# Designing a nanobody against a Photobacterium leucine-rich repeat protein

The target is a leucine-rich repeat protein from Photobacterium, possibly a single domain of it.

Target sequence: MLRASFLITPLFFTCLHAYAGTDGFVYSKNPDGSENKNIIVDYIGKKKQVIIPNSVTKIGEGAFLGNDLTSITIPNSVTNIGGYAFSKNNLT

Starting nanobody, numbered sequentially along the chain: EVQLVESGGGLVQAGGSLRLSCAASGSTSNSYGMGWYRQAPGKQRVVVASIFDSGATVYSNSVKGRFTISRDNAKNTVYLQMNSLKPEDTAVYYCWLQDRYSKDYWGQGTQVTVSS

Structure prediction before any mutation:
Amino acid sequence: MLRASFLITPLFFTCLHAYAGTDGFVYSKNPDGSENKNIIVDYIGKKKQVIIPNSVTKIGEGAFLGNDLTSITIPNSVTNIGGYAFSKNNLT
Amino acid sequence: EVQLVESGGGLVQAGGSLRLSCAASGSTSNSYGMGWYRQAPGKQRVVVASIFDSGATVYSNSVKGRFTISRDNAKNTVYLQMNSLKPEDTAVYYCWLQDRYSKDYWGQGTQVTVSS
Repeated sequence: MLRASFLITPLFFTCLHAYAGTDGFVYSKNPDGSENKNIIVDYIGKKKQVIIPNSVTKIGEGAFLGNDLTSITIPNSVTNIGGYAFSKNNLT
Repeated sequence: EVQLVESGGGLVQAGGSLRLSCAASGSTSNSYGMGWYRQAPGKQRVVVASIFDSGATVYSNSVKGRFTISRDNAKNTVYLQMNSLKPEDTAVYYCWLQDRYSKDYWGQGTQVTVSS
């Protein structure tokens, strides 16, 4: 099993975020390689109705882009929503 | 650039209602999303509700079911209907606009005070 400790590389995106958690949320990484669960950077889950965990303060650019989501619930701790975070979904 | 002008804040008793308005002017054709954030005394500014160019709406769990965001595209105006207000809703409410280049624009803020 491969784990990426950095968000983006052009090489298959280095597995560092391939399985960040069983709920499908991909978090930012601290310099020591541990997860920063305050920041969601991607979503690889299959659920279309998503409840974002209460630890989250920032939703990264494109974090939920293109996931066929039908609903999303944001915790009252979120201070930032990145550009296009919810684009290309089926939210109503 | 984009300018945002909020109105509708004020003092209201718990259980009451207020409607906030935010008029956007300037280069609004690049808008991706609009919405409301709030900042309570001594706390960070946090999301309340957002509405996107697709018409999709997203709510904070603390206001879902009580607050309704809507948009009048002809007036470039977003509204926040706040029902069943609680003292913990007391905050400065900021209008927010995000353009399709991920740039954020903020209004001056309007005070909402909910007394018990």

All structures and binding outcomes here are computational predictions, and none has been measured.

## 1. What does T57Y do in CDR2?

The binder's Thr57 hydrogen-bonds to the backbone of target Thr92. Tyrosine here is expected to reduce affinity, so the starting design remains the template, the best design so far. Tyr57 rests against Thr92 without the hydrogen bond, and its bulky ring may fit poorly.

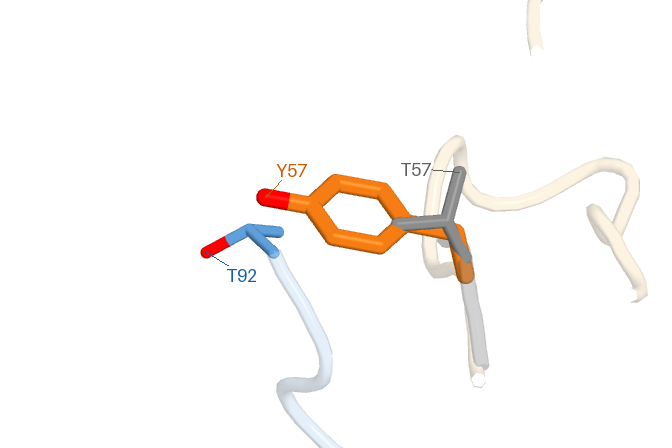
T57Y beside target Thr92, with the old side chain gray, the new one orange and target residues blue. Throughout, dashed lines are the polar contacts of just the one model drawn; some don't hold up in repeat predictions, and the text doesn't count them.

## 2. How does Y32F fare in CDR1?

The binder's Tyr32 lies against target Tyr84 and hydrogen-bonds to Ser87. A large drop in affinity is expected, and the substitution is discarded. The variant cannot be placed reliably on the target. Only a hydroxyl is removed, suggesting that a wholly nonpolar ring suits this spot badly.

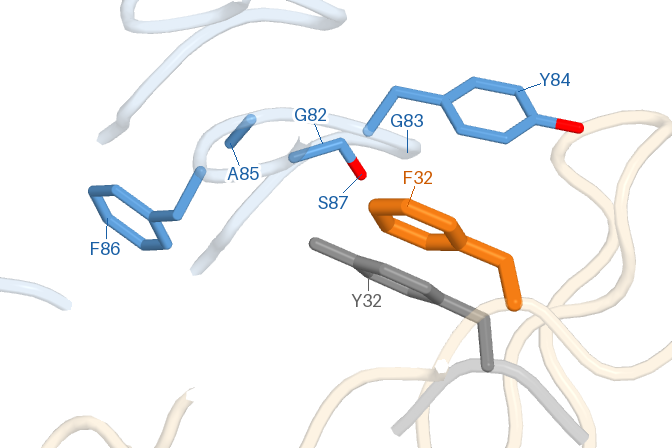
Y32F with target residues Gly82 through Ser87.

## 3. What follows from R100Y in CDR3?

The binder's Arg100 uses its backbone to hydrogen-bond to target Tyr84. This variant is expected to reduce affinity and is dropped. Its binding mode is uncertain, and since tyrosine offers the same backbone groups, the original contact does not explain the loss.

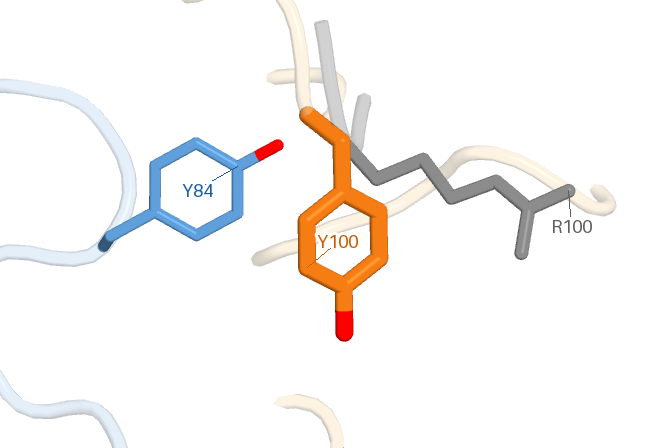
R100Y near target Tyr84.

## 4. What happens with S102T?

Ser102, in the binder's CDR3, only grazes target Glu61, Gly83 and Tyr84. Lower affinity is expected with threonine, so serine stays. No dependable pose emerges, though there may be little room for an extra methyl group.

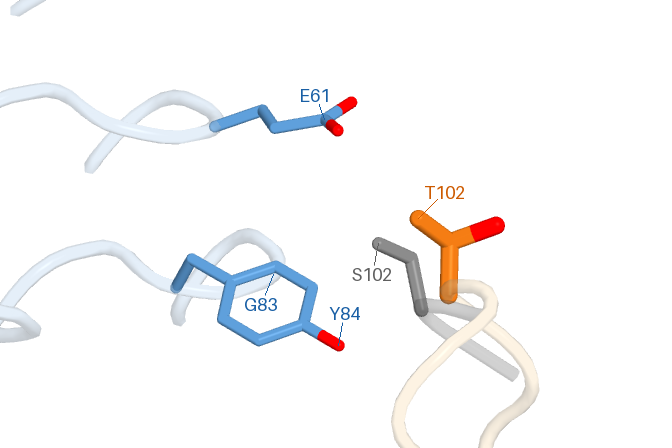
S102T laid onto the template's pose, near target Glu61, Gly83 and Tyr84.

## 5. What is the effect of W96F?

Trp96 of the binder's CDR3 makes faint contact with target Ile81. Phenylalanine is expected to reduce affinity sharply and is not kept. The modelled complex becomes unreliable. So light a contact hardly accounts for this, but the larger ring may support the nanobody's own binding face.

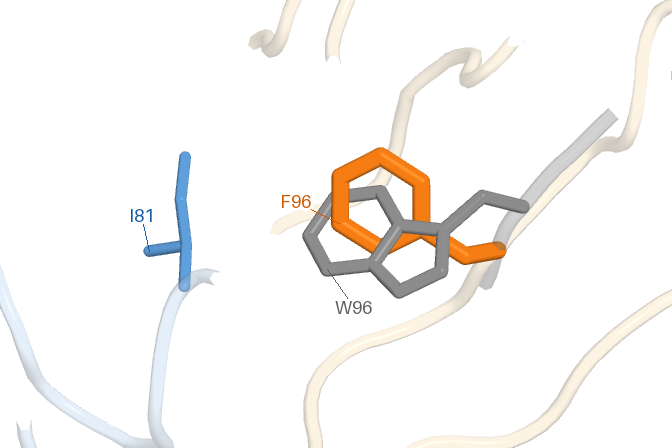
W96F near target Ile81.

## 6. How does F52P play out?

In CDR2, the binder's Phe52 sits against target Phe86. The expected affinity falls steeply, leaving the template unchanged. The variant has no well-defined position on the target. Proline removes the aromatic ring and constrains the backbone, and either change could disrupt the loop's fit.

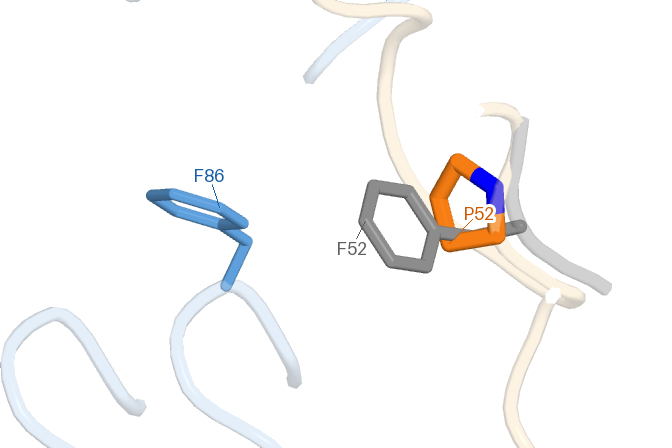
F52P laid onto the template's pose, near target Phe86.

## 7. What does Y32T bring?

This substitution replaces the binder's Tyr32, which contacts target Tyr84 and Ser87. It is expected to enhance affinity, and the variant becomes the template. Thr32 still meets Tyr84 but makes no hydrogen bond to Ser87, so neither that bond nor the ring is required. Given the phenylalanine result, a hydroxyl-bearing side chain seems preferred, perhaps because the site is partly exposed to water.

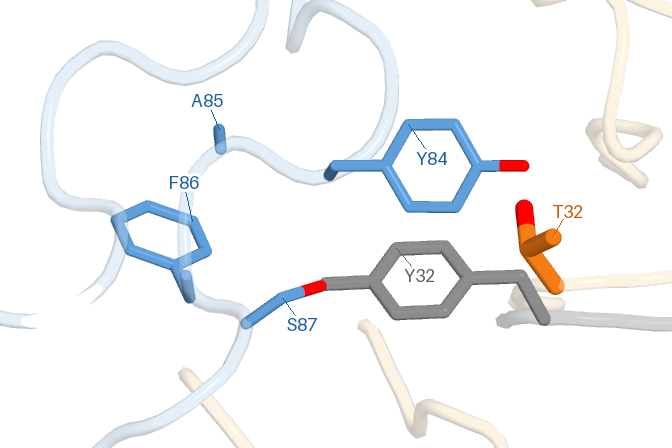
Y32T with target Tyr84, Ala85, Phe86 and Ser87.

## 8. How does R100L compare with the template?

The binder's Arg100 again starts with a backbone hydrogen bond to target Tyr84. Leucine is expected to reduce affinity, so arginine is retained. The bond survives, leaving the loss unexplained by contacts. Both replacements remove a positive charge, which may matter here.

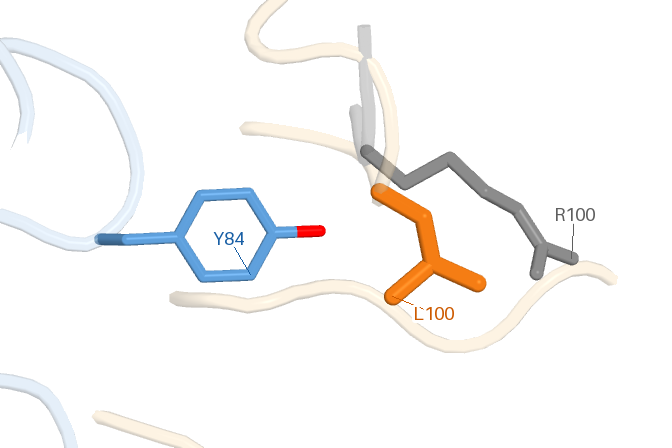
R100L near target Tyr84.

## 9. What comes of T57R?

The binder's Thr57 still bonds to the backbone of target Thr92. Higher affinity is expected with arginine, and T57R joins Y32T in the template. Arg57 has no consistent partner on the target, so the contacts do not explain the gain, although the bond to Thr92 appears dispensable.

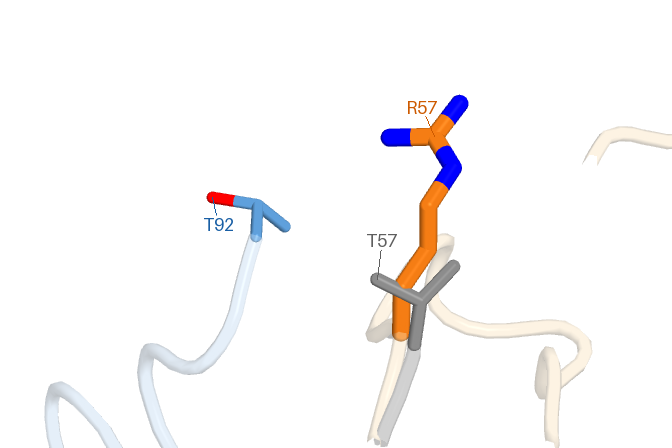
T57R near target Thr92.

## 10. What does F52H change?

Histidine replaces the binder's Phe52, the neighbor of target Phe86. The substitution is expected to enhance affinity and is carried forward. His52 touches both Phe86 and Ile81. Binder Val47 also reaches Ile81, and binder Asp53 gains contact and a hydrogen bond with Ser87. Meanwhile, binder Tyr37 and Ala56 part from target Thr79 and Leu91, respectively. A smaller, more polar ring may let CDR2 settle closer while keeping the flat surface that proline lacks.

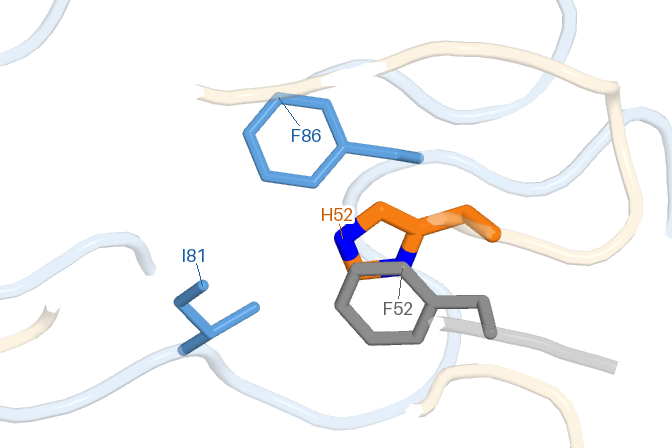
F52H with target Ile81 and Phe86.

## 11. Where does R57I lead?

In the current template, the binder's Arg57 forms backbone-to-backbone hydrogen bonds with target Thr70 and Ile72. Isoleucine is expected to leave affinity about the same, and the template keeps arginine. Ile57 makes the same bonds. The position now seems to work through its main chain, with no need for a charge.

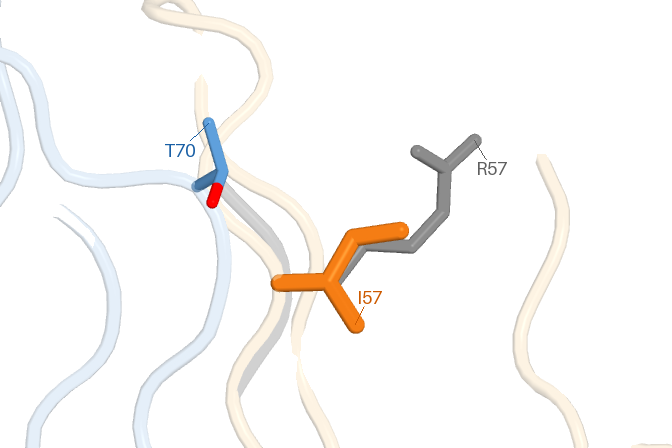
R57I near target Thr70.

## 12. How does S54I affect CDR2?

The binder's Ser54 hydrogen-bonds to the backbone of target Phe86 and nestles against Ser87 and Lys88. Much lower affinity is expected, and the variant is set aside. Ile54 merely brushes target Asn89. Binder Arg57 loses its backbone bonds to Thr70 and Ile72, and binder Tyr59 its bond to Ile72. New contacts from binder Ala56, Asn61 and Gln98 to target Leu91, Asn76 and Gly83, respectively, do not compensate. A bulky nonpolar side chain probably displaces the loop.

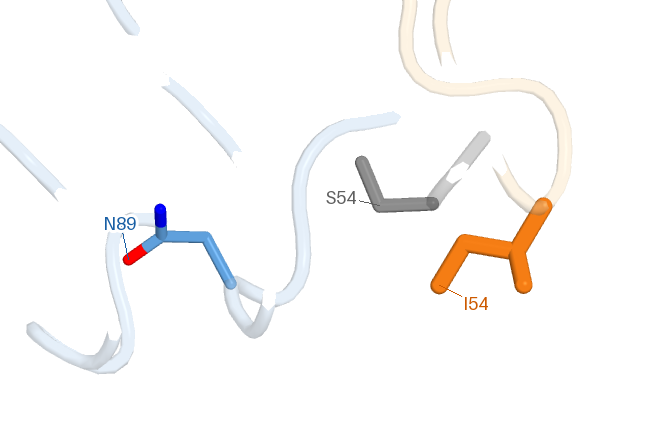
S54I near target Asn89, with the template binder laid onto the variant's pose.

## 13. What results from A56F?

Ala56, in the binder's CDR2, lightly touches target Leu69, Thr70, Ile72 and Phe86. Little change in affinity is expected, so alanine stays. Phe56 presses against all four, plus Ser71, Asn89 and Asn90, but binder Ser54 loses its hold on Phe86, Ser87 and Lys88. The gains and losses plausibly cancel.

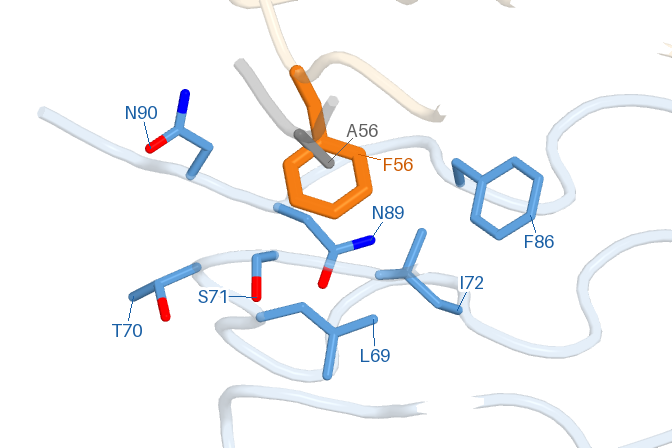
A56F among target Leu69, Thr70, Ser71, Ile72, Phe86, Asn89 and Asn90.

## 14. What about S54L?

Leucine replaces the binder's Ser54, which meets target Phe86, Ser87 and Lys88. It is expected to reduce affinity greatly and is not adopted. Leu54 finds no lasting contact, and binder Arg57 loses its backbone bond to target Thr70. As with isoleucine, hydrophobic bulk seems to sacrifice serine's hydrogen bond and disturb the nearby backbone pairing.

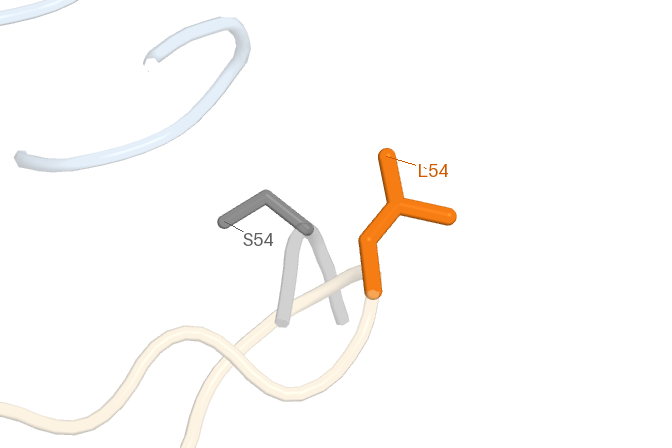
S54L with the template binder laid onto the variant's pose and no target residue close enough to draw.

## 15. What does Q98R do in CDR3?

The binder's Gln98 hydrogen-bonds to the backbone of target Ile81. A major loss of affinity is expected, so glutamine remains. The variant's placement is too uncertain to assign contacts. Arginine can donate hydrogen bonds too, but may be too long or too charged for this site.

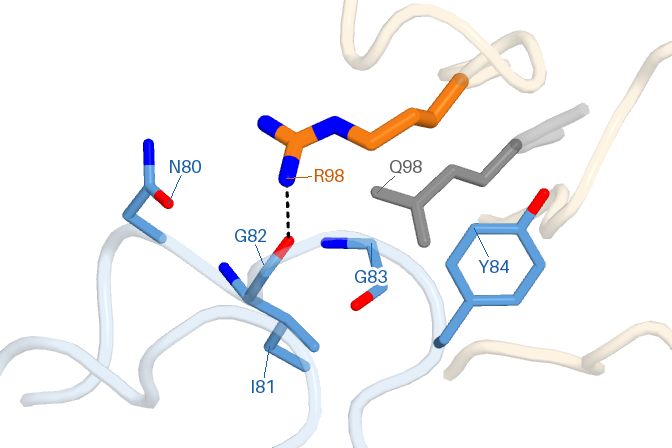
Q98R with target residues Asn80 through Tyr84.

## 16. How does S102N turn out?

The binder's Ser102 lies just within reach of target Glu61, Gly83 and Tyr84. Asparagine is expected to reduce affinity substantially, and the template stands. Asn102 hydrogen-bonds to Glu61, and binder Ala56 regains target Leu91. However, binder Asp53 and Ser54 no longer rest against Ser87, and Ser54 loses its bond to Phe86. Taken with threonine, this suggests that a larger residue here shifts the binder at a cost elsewhere.

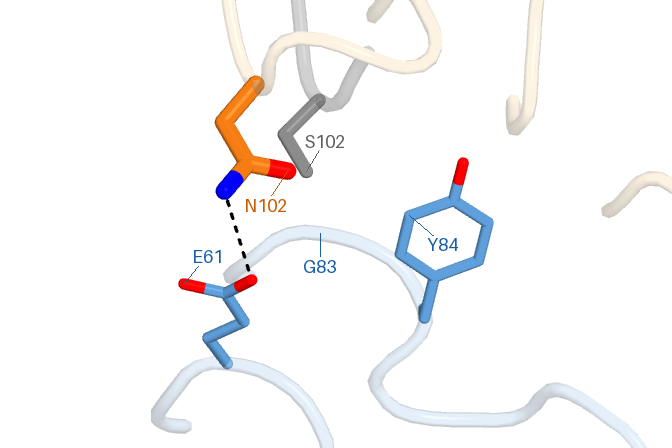
S102N with target Glu61, Gly83 and Tyr84.

## Which design comes out best?

The best design carries Y32T+F52H+T57R. Its interface is modelled with confidence, and its expected affinity is far above that of the starting design.

Final sequence: EVQLVESGGGLVQAGGSLRLSCAASGSTSNSTGMGWYRQAPGKQRVVVASIHDSGARVYSNSVKGRFTISRDNAKNTVYLQMNSLKPEDTAVYYCWLQDRYSKDYWGQGTQVTVSS

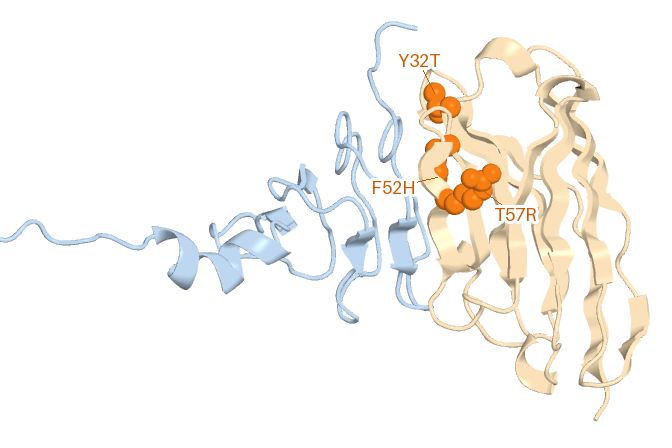
The whole final complex, with the target pale blue, the binder pale orange and side chains that differ from the start as orange spheres.

## What does this target want from a binder?

The predictions favor backbone pairing along the target's Thr70 to Ile74 stretch, supplied by binder Arg57, Tyr59 and Asn61, with another backbone bond from binder Val47 to target Val78. Position 57 accepts arginine or isoleucine, while tyrosine fares poorly in the starting design. Binder Val47, His52, Val58 and Trp96 cover the hydrophobic patch of target Ile72, Ile74, Val78, Ile81 and Phe86. A compact polar ring is favored at 52, and tryptophan at 96.

Around target Ile81 to Lys88, the predictions favor polar binder residues: threonine at 32, aspartate at 53, small serines at 54 and 102, glutamine at 98 and arginine at 100. They disfavor phenylalanine at 32 or 96, proline at 52, hydrophobic bulk at 54, arginine at 98, tyrosine or leucine at 100 and larger side chains at 102. Extra contacts, as at 56 and 102, bring no expected gain in affinity when they displace existing ones.